Interviewer: Which surface does this nanobody cover?

Designer: A helix and the neighbouring strand of porphobilinogen deaminase from Gammaproteobacteria. All structures and outcomes here are predictions, with no experiment behind them.

Interviewer: The target sequence is: MPIGGYATLEGDELTLNALVGSLDGSQIIRASAKGHKQEAEQLGILVAEQLLAQGADKILAAVYNENVQ

The starting nanobody is: QVQLQESGGGLVQAGGSLRLSCAASGRLVSYLAMGWFRQAPGKEREFVAAVDWSGGSTYYADSVKGRFTISRDNAKNTVFLQMNSLKPEDTAVYYCAGAAAAEYILNARLVAYWGKGTQVTVSS

The predicted pose of the binder on its target:
């Protein structure tokens, strides 16, 4: 699986961590964001947008092409 | 999705002050870390300052520490850069930057969102 993520909670502060990796493991892009636990969905979207800005869309496109074959 | 709009640039004499503003709009802006980069002619874009979404953590480049102050108003999703004791070498286009965490703003390659830039010119 080229996508992974986990969350940690300390009081009301949620930390979301995520990564996207190439199939051969040679490229890994990581991102995290912190915010209030009540806003977990918005934090997830922010982490995903951060990964995309760092090039995750290219990694995921390559994985999709491999899985279609 | 996130748009950053800078204002407050202009011409000022050495020793003077300017205050830059960057308003963030879009769905996710309440949790956006924000900061500033600058780019002088012929140079690479360099980090200036950053603040996390809560305002609790701030970061400054050594060249501006003690002279510039970053702050934010989360009710308006706006970050400010108060620039005091300006020097001619502070002349640059100043860009607002946004990312999921302030530590990403320390490196231009990790910045998720950029503003259009505002010119600051410091005359001797």
């Amino acid at each position: 699986m080229p996508i992974g993520g986990y969350a940690t909670l300390e009081g009301d502060e949620l930390t979301l961590n995520a990564l996207v990796g190439s199939l051969d493991g040679s490229q890994i892009i990581r991102a995290s964001a912190k915010g209030h636990k009540q806003e977990a969905e918005q934090l997830g979207i922010l982490v995903a947008e951060q990964l995309l800005a760092q090039g995750a869309d290219k990694i995921l496109a390559a994985v999709y092409n491999e899985n279609v074959q | 999705q996130v748009q950053l709009q800078e204002s407050g640039g202009g011409l000022v004499q050495a020793g003077g002050s300017l205050r830059l503003s960057c308003a963030a709009s879009g769905r996710l802006v309440s949790y956006l870390a924000m900061g500033w980069f600058r780019q002088a002619p012929g140079k690479e874009r360099e980090f200036v300052a950053a603040v996390d979404w809560s305002g609790g953590s701030t970061y400054y480049a050594d060249s501006v520490k003690g002279r510039f102050t970053i702050s934010r108003d989360n009710a308006k999703n706006t970050v400010f850069l108060q620039m005091n004791s300006l020097k001619p070498e502070d002349t640059a286009v100043y860009y607002c930057a946004g990312a999921a965490a302030a530590e990403y703003i320390l490196n231009a390659r990790l910045v998720a969102y950029w503003g259009k830039g505002t010119q600051v010119t410091v005359s001797s």

Numbering runs sequentially along each chain, without an antibody scheme. What does the first trial, L28→Y + A100→T + L110→R in the binder, do?

Designer: It is predicted to be beneficial and becomes the working design. In CDR1, Y28 keeps leucine's contacts with target Q42 and I45 and adds L46. In CDR3, T100 and R110 gain hydrogen bonds to the target backbone at S32 and R30 respectively, and R110 also bonds to Q54. Polar side chains may suit this accessible strand backbone, though no single substitution can take the credit.

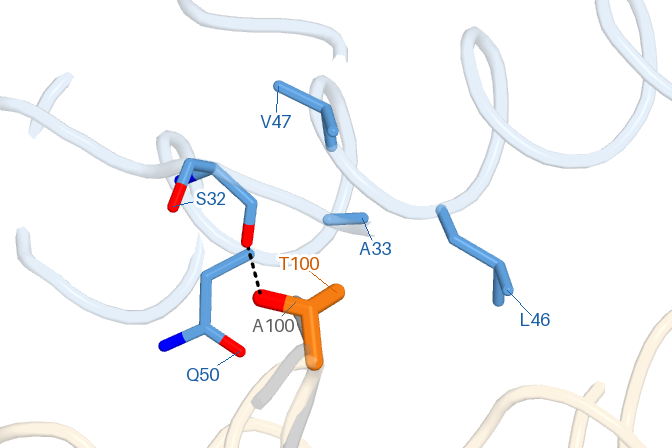
A100→T, with the old side chain gray, the new one orange, and target residues including S32, A33 and Q50 blue. In every panel, a dashed line is a polar contact in that particular model; the text goes by what most predictions agree on, which may be fewer bonds.

Interviewer: What about Y28→F + A99→G + Y104→S?

Designer: That scores far below the working design, and the binder cannot be placed reliably. Its Y104 had rested against target A31 and Q50 and hydrogen-bonded to S32. Serine may be too short for that, but the other substitutions could also contribute.

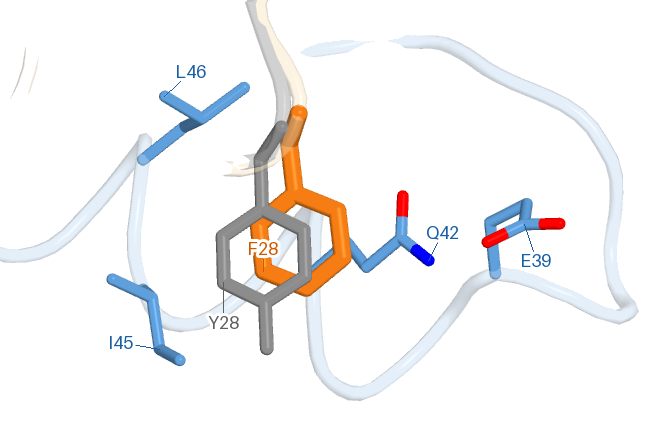
Y28→F laid onto the earlier pose, near target E39, Q42, I45 and L46.

Interviewer: And Y31→K + A112→Q?

Designer: The pair is predicted to be strongly deleterious. Binder Y31 lay against target G35, H36, E39 and L43, and binder A112 against Q50. Losing the ring or crowding the helix might be responsible, but there is no dependable structure to check.

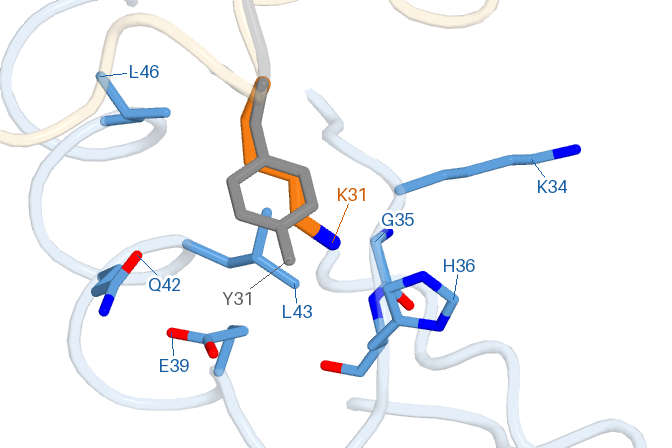
Y31→K laid onto the earlier pose, near target G35, H36, E39 and L43.

Interviewer: How does Y104→N fare alone?

Designer: It scores far below the working design, with an uncertain binding mode. Asparagine can form hydrogen bonds, but probably cannot reach target S32 while covering A31 and Q50 as tyrosine does.

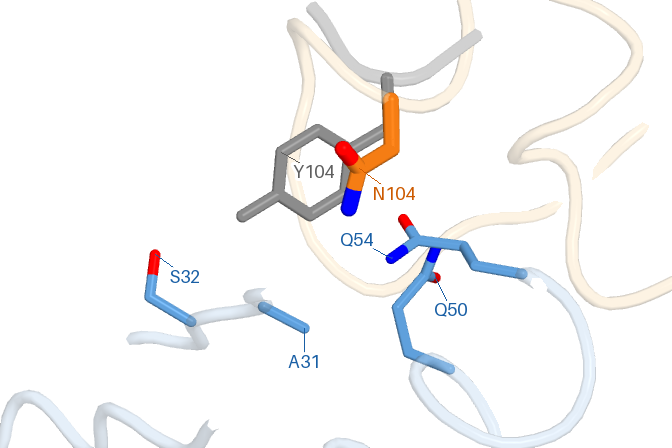
Y104→N laid onto the earlier pose, near target A31, S32 and Q50.

Interviewer: What happens with Y104→W + R110→L?

Designer: The prediction is strongly deleterious, and the new contacts are unclear. Tryptophan is aromatic but bulkier and without a hydroxyl, while leucine cannot make arginine's side-chain bonds to target R30 and Q54. Either change could matter.

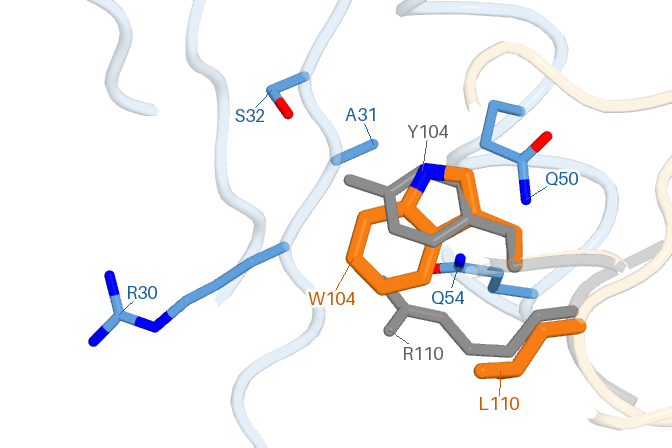
Y104→W + R110→L beside target R30, S32, Q50 and Q54.

Interviewer: What does R27→G do?

Designer: It scores far above the working design and is carried forward. Arginine had no stable contact, and glycine only grazes target Q42, but the neighbours shift. Binder Y28 leaves target I45, meets G35 and E39, and hydrogen-bonds to the H36 backbone, while binder Y31 loses E39 and L43. Glycine's flexibility may let CDR1 settle differently.

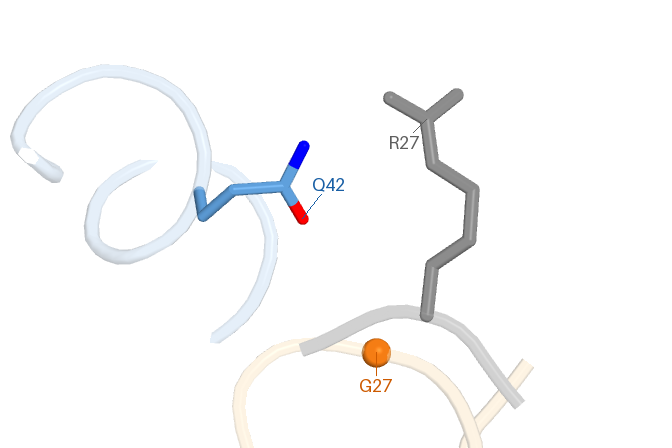
R27→G beside target Q42.

Interviewer: And G27→H + Y113→A?

Designer: Together they are predicted to be strongly deleterious, leaving no trustworthy pose. Binder Y113 lay along target L46 and E49 and hydrogen-bonded to E49, which alanine's methyl group cannot do. Histidine may also restrict the loop.

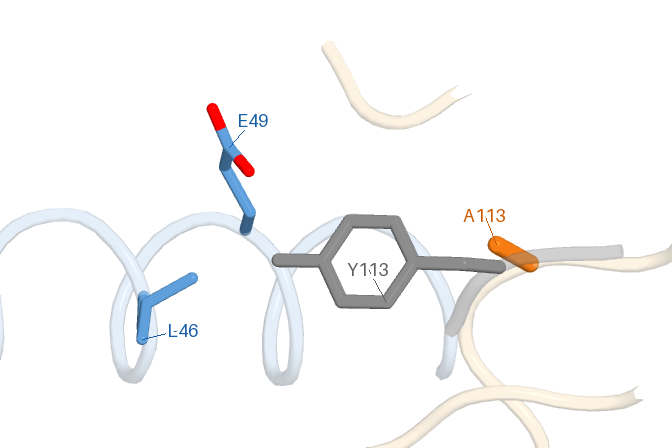
Y113→A beside target L46 and E49.

Interviewer: How about Y31→R + A101→D?

Designer: This scores above the working design, and both substitutions stay. Binder Y31 touched target K34 and G35; arginine keeps G35 and forms a salt bridge with E13. Binder position 101 has no stable contact before or after, so the charge pair is the likelier explanation, though it is not isolated.

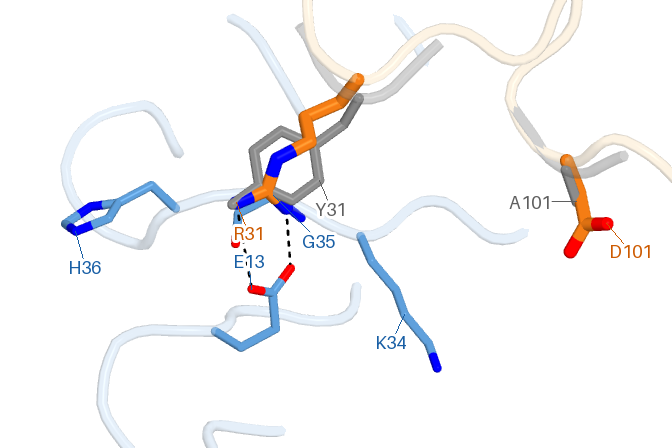
Y31→R + A101→D, with target E13, K34 and G35.

Interviewer: What comes of Y104→W + A112→H + Y113→N?

Designer: It scores far below the new working design, with no reliable placement. All three original residues touched the target helix, at Q50 or at L46 and E49. Enlarging two and shrinking the third plausibly spoils that fit.

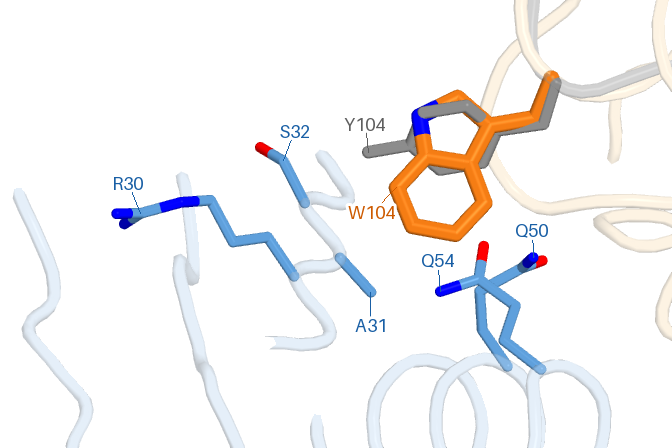
Y104→W laid onto the earlier pose, near target A31, S32 and Q50.

Interviewer: And A99→P + Y104→D + Y113→F?

Designer: That is predicted to be strongly deleterious, and the geometry is unresolved. Aspartate removes the ring against target A31 and Q50, and phenylalanine lacks the hydroxyl for bonding to E49. Binder A99 only brushed Q50, but proline could distort CDR3.

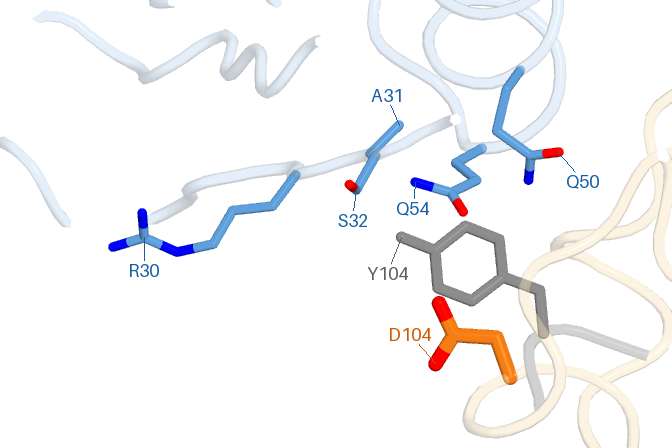
Y104→D laid onto the earlier pose, near target A31, S32 and Q50.

Interviewer: Where does Y28→F + R31→S score?

Designer: Far below the working design. Binder F28 still meets target E39, Q42 and L43, but loses G35, L46 and the H36 backbone bond. Binder S31 makes only glancing contacts, without the E13 salt bridge. CDR1 thus loses polar anchors at both positions, which may explain the drop.

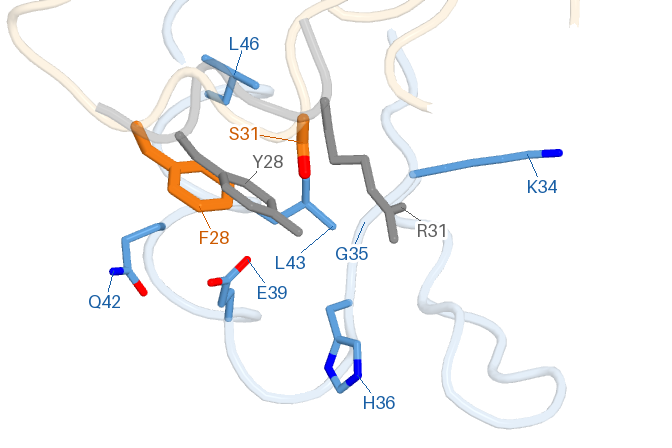
Y28→F + R31→S beside target G35, H36, E39, Q42 and L43.

Interviewer: What of Y28→I + T100→L + A112→K?

Designer: The combination is predicted to be strongly deleterious and yields no credible complex. Isoleucine and leucine side chains cannot replace the hydrogen bonds to the target backbone at H36 and S32, and lysine may crowd Q50. Their separate effects are unknown.

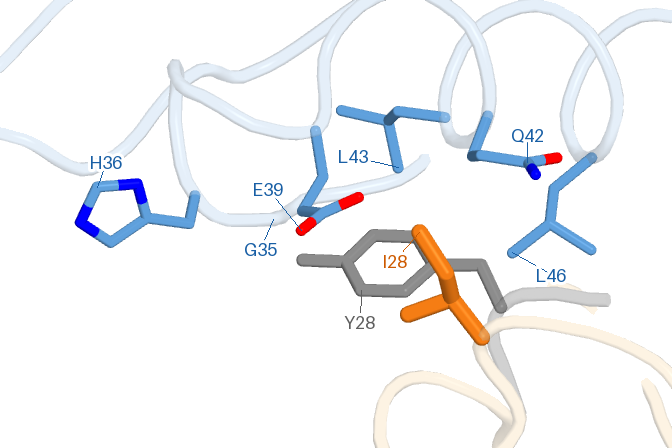
Y28→I laid onto the earlier pose, near target H36, E39, Q42 and L43.

Interviewer: And A112→W by itself?

Designer: It scores far below the working design, and the pose becomes uncertain. Alanine sat against target Q50, so there is probably too little room for an indole.

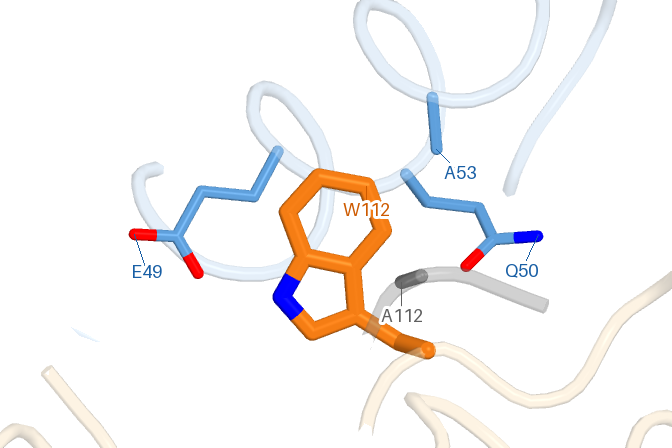
A112→W beside target E49, Q50 and A53.

Interviewer: How does Y104→Q + A112→S do?

Designer: It is predicted to be strongly deleterious, again without a dependable structure. Serine is a modest change beside target Q50, whereas glutamine removes the ring that covered A31 and Q50. The earlier asparagine result suggests that losing tyrosine could be enough.

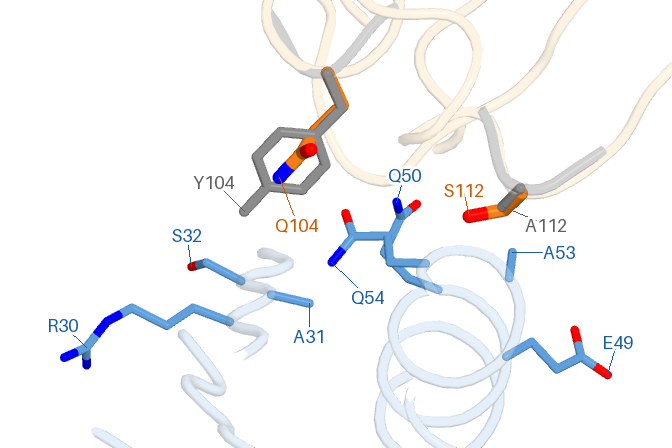
Y104→Q + A112→S laid onto the earlier pose, near target A31, S32, Q50 and A53.

Interviewer: What about R31→Y + R110→M?

Designer: That scores below the working design. Binder Y31 regains target K34 but gives up the E13 salt bridge. Binder M110 keeps its backbone bond to target Q50 and still touches Q54, yet loses the hydrogen bonds to R30 and Q54. Packing alone seems an incomplete replacement for the arginines.

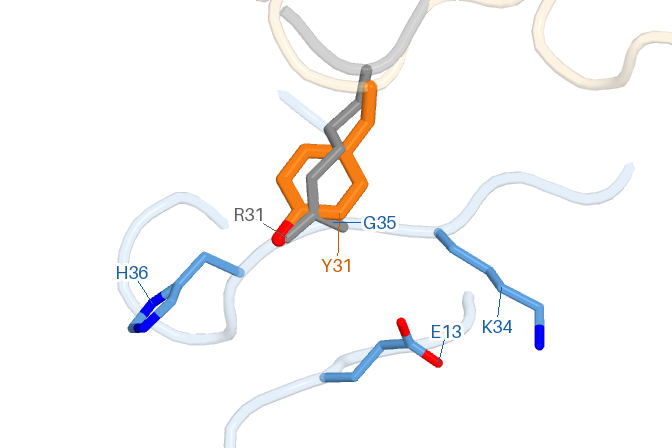
R31→Y beside target E13, K34 and G35.

Interviewer: And Y28→H?

Designer: Histidine is predicted to be strongly deleterious. It hydrogen-bonds to target E39 but loses G35, L43 and the H36 backbone bond, and binder Y113 slips off L46. Tyrosine's longer reach and hydroxyl appear important, which also fits the phenylalanine and isoleucine trials.

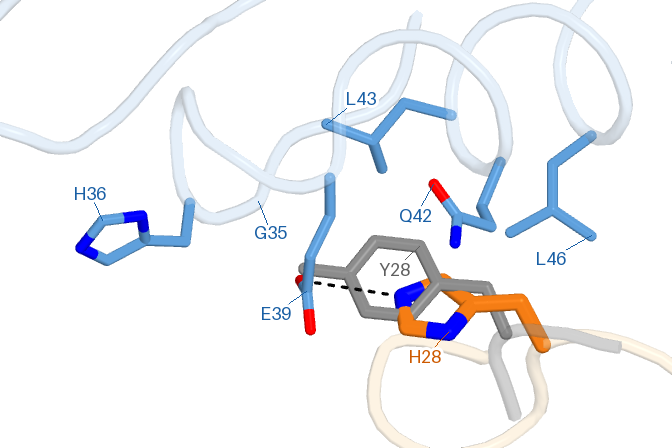
Y28→H beside target H36, E39, Q42 and L46.

Interviewer: Which design is best overall?

Designer: The one carrying R27→G + L28→Y + Y31→R + A100→T + A101→D + L110→R. It scores far above the start, with a moderately confident predicted interface.

Its sequence is: QVQLQESGGGLVQAGGSLRLSCAASGGYVSRLAMGWFRQAPGKEREFVAAVDWSGGSTYYADSVKGRFTISRDNAKNTVFLQMNSLKPEDTAVYYCAGATDAEYILNARRVAYWGKGTQVTVSS

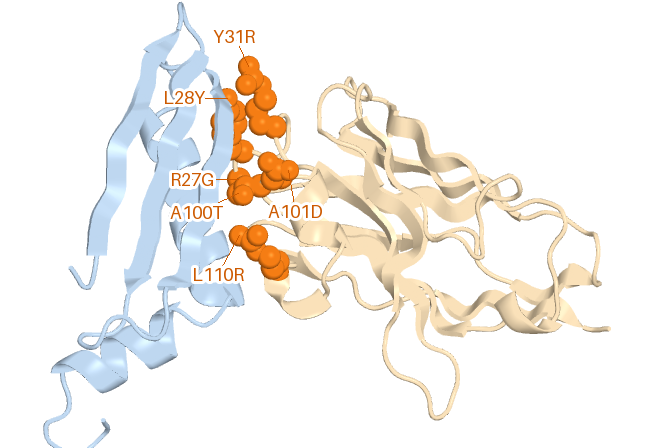
The whole final complex, with the target pale blue, the binder pale orange and side chains that differ from the start as orange spheres.

Interviewer: What does this target want from a binder?

Designer: The predictions favor side chains that lie against the helix while hydrogen-bonding to nearby target backbone: binder Y28 to H36, and binder T100 and Y104 to S32. They also favor arginine at binder 31 for target E13, arginine at 110 for target R30 and Q54, and tyrosine at 113 for target L46 and E49, although these, like T100, are judged only in combinations. Glycine at binder 27 seems to help seat Y28. The predictions argue against bulk at 112, replacing the tyrosines at 28 or 104, and trading polar anchors for packing alone.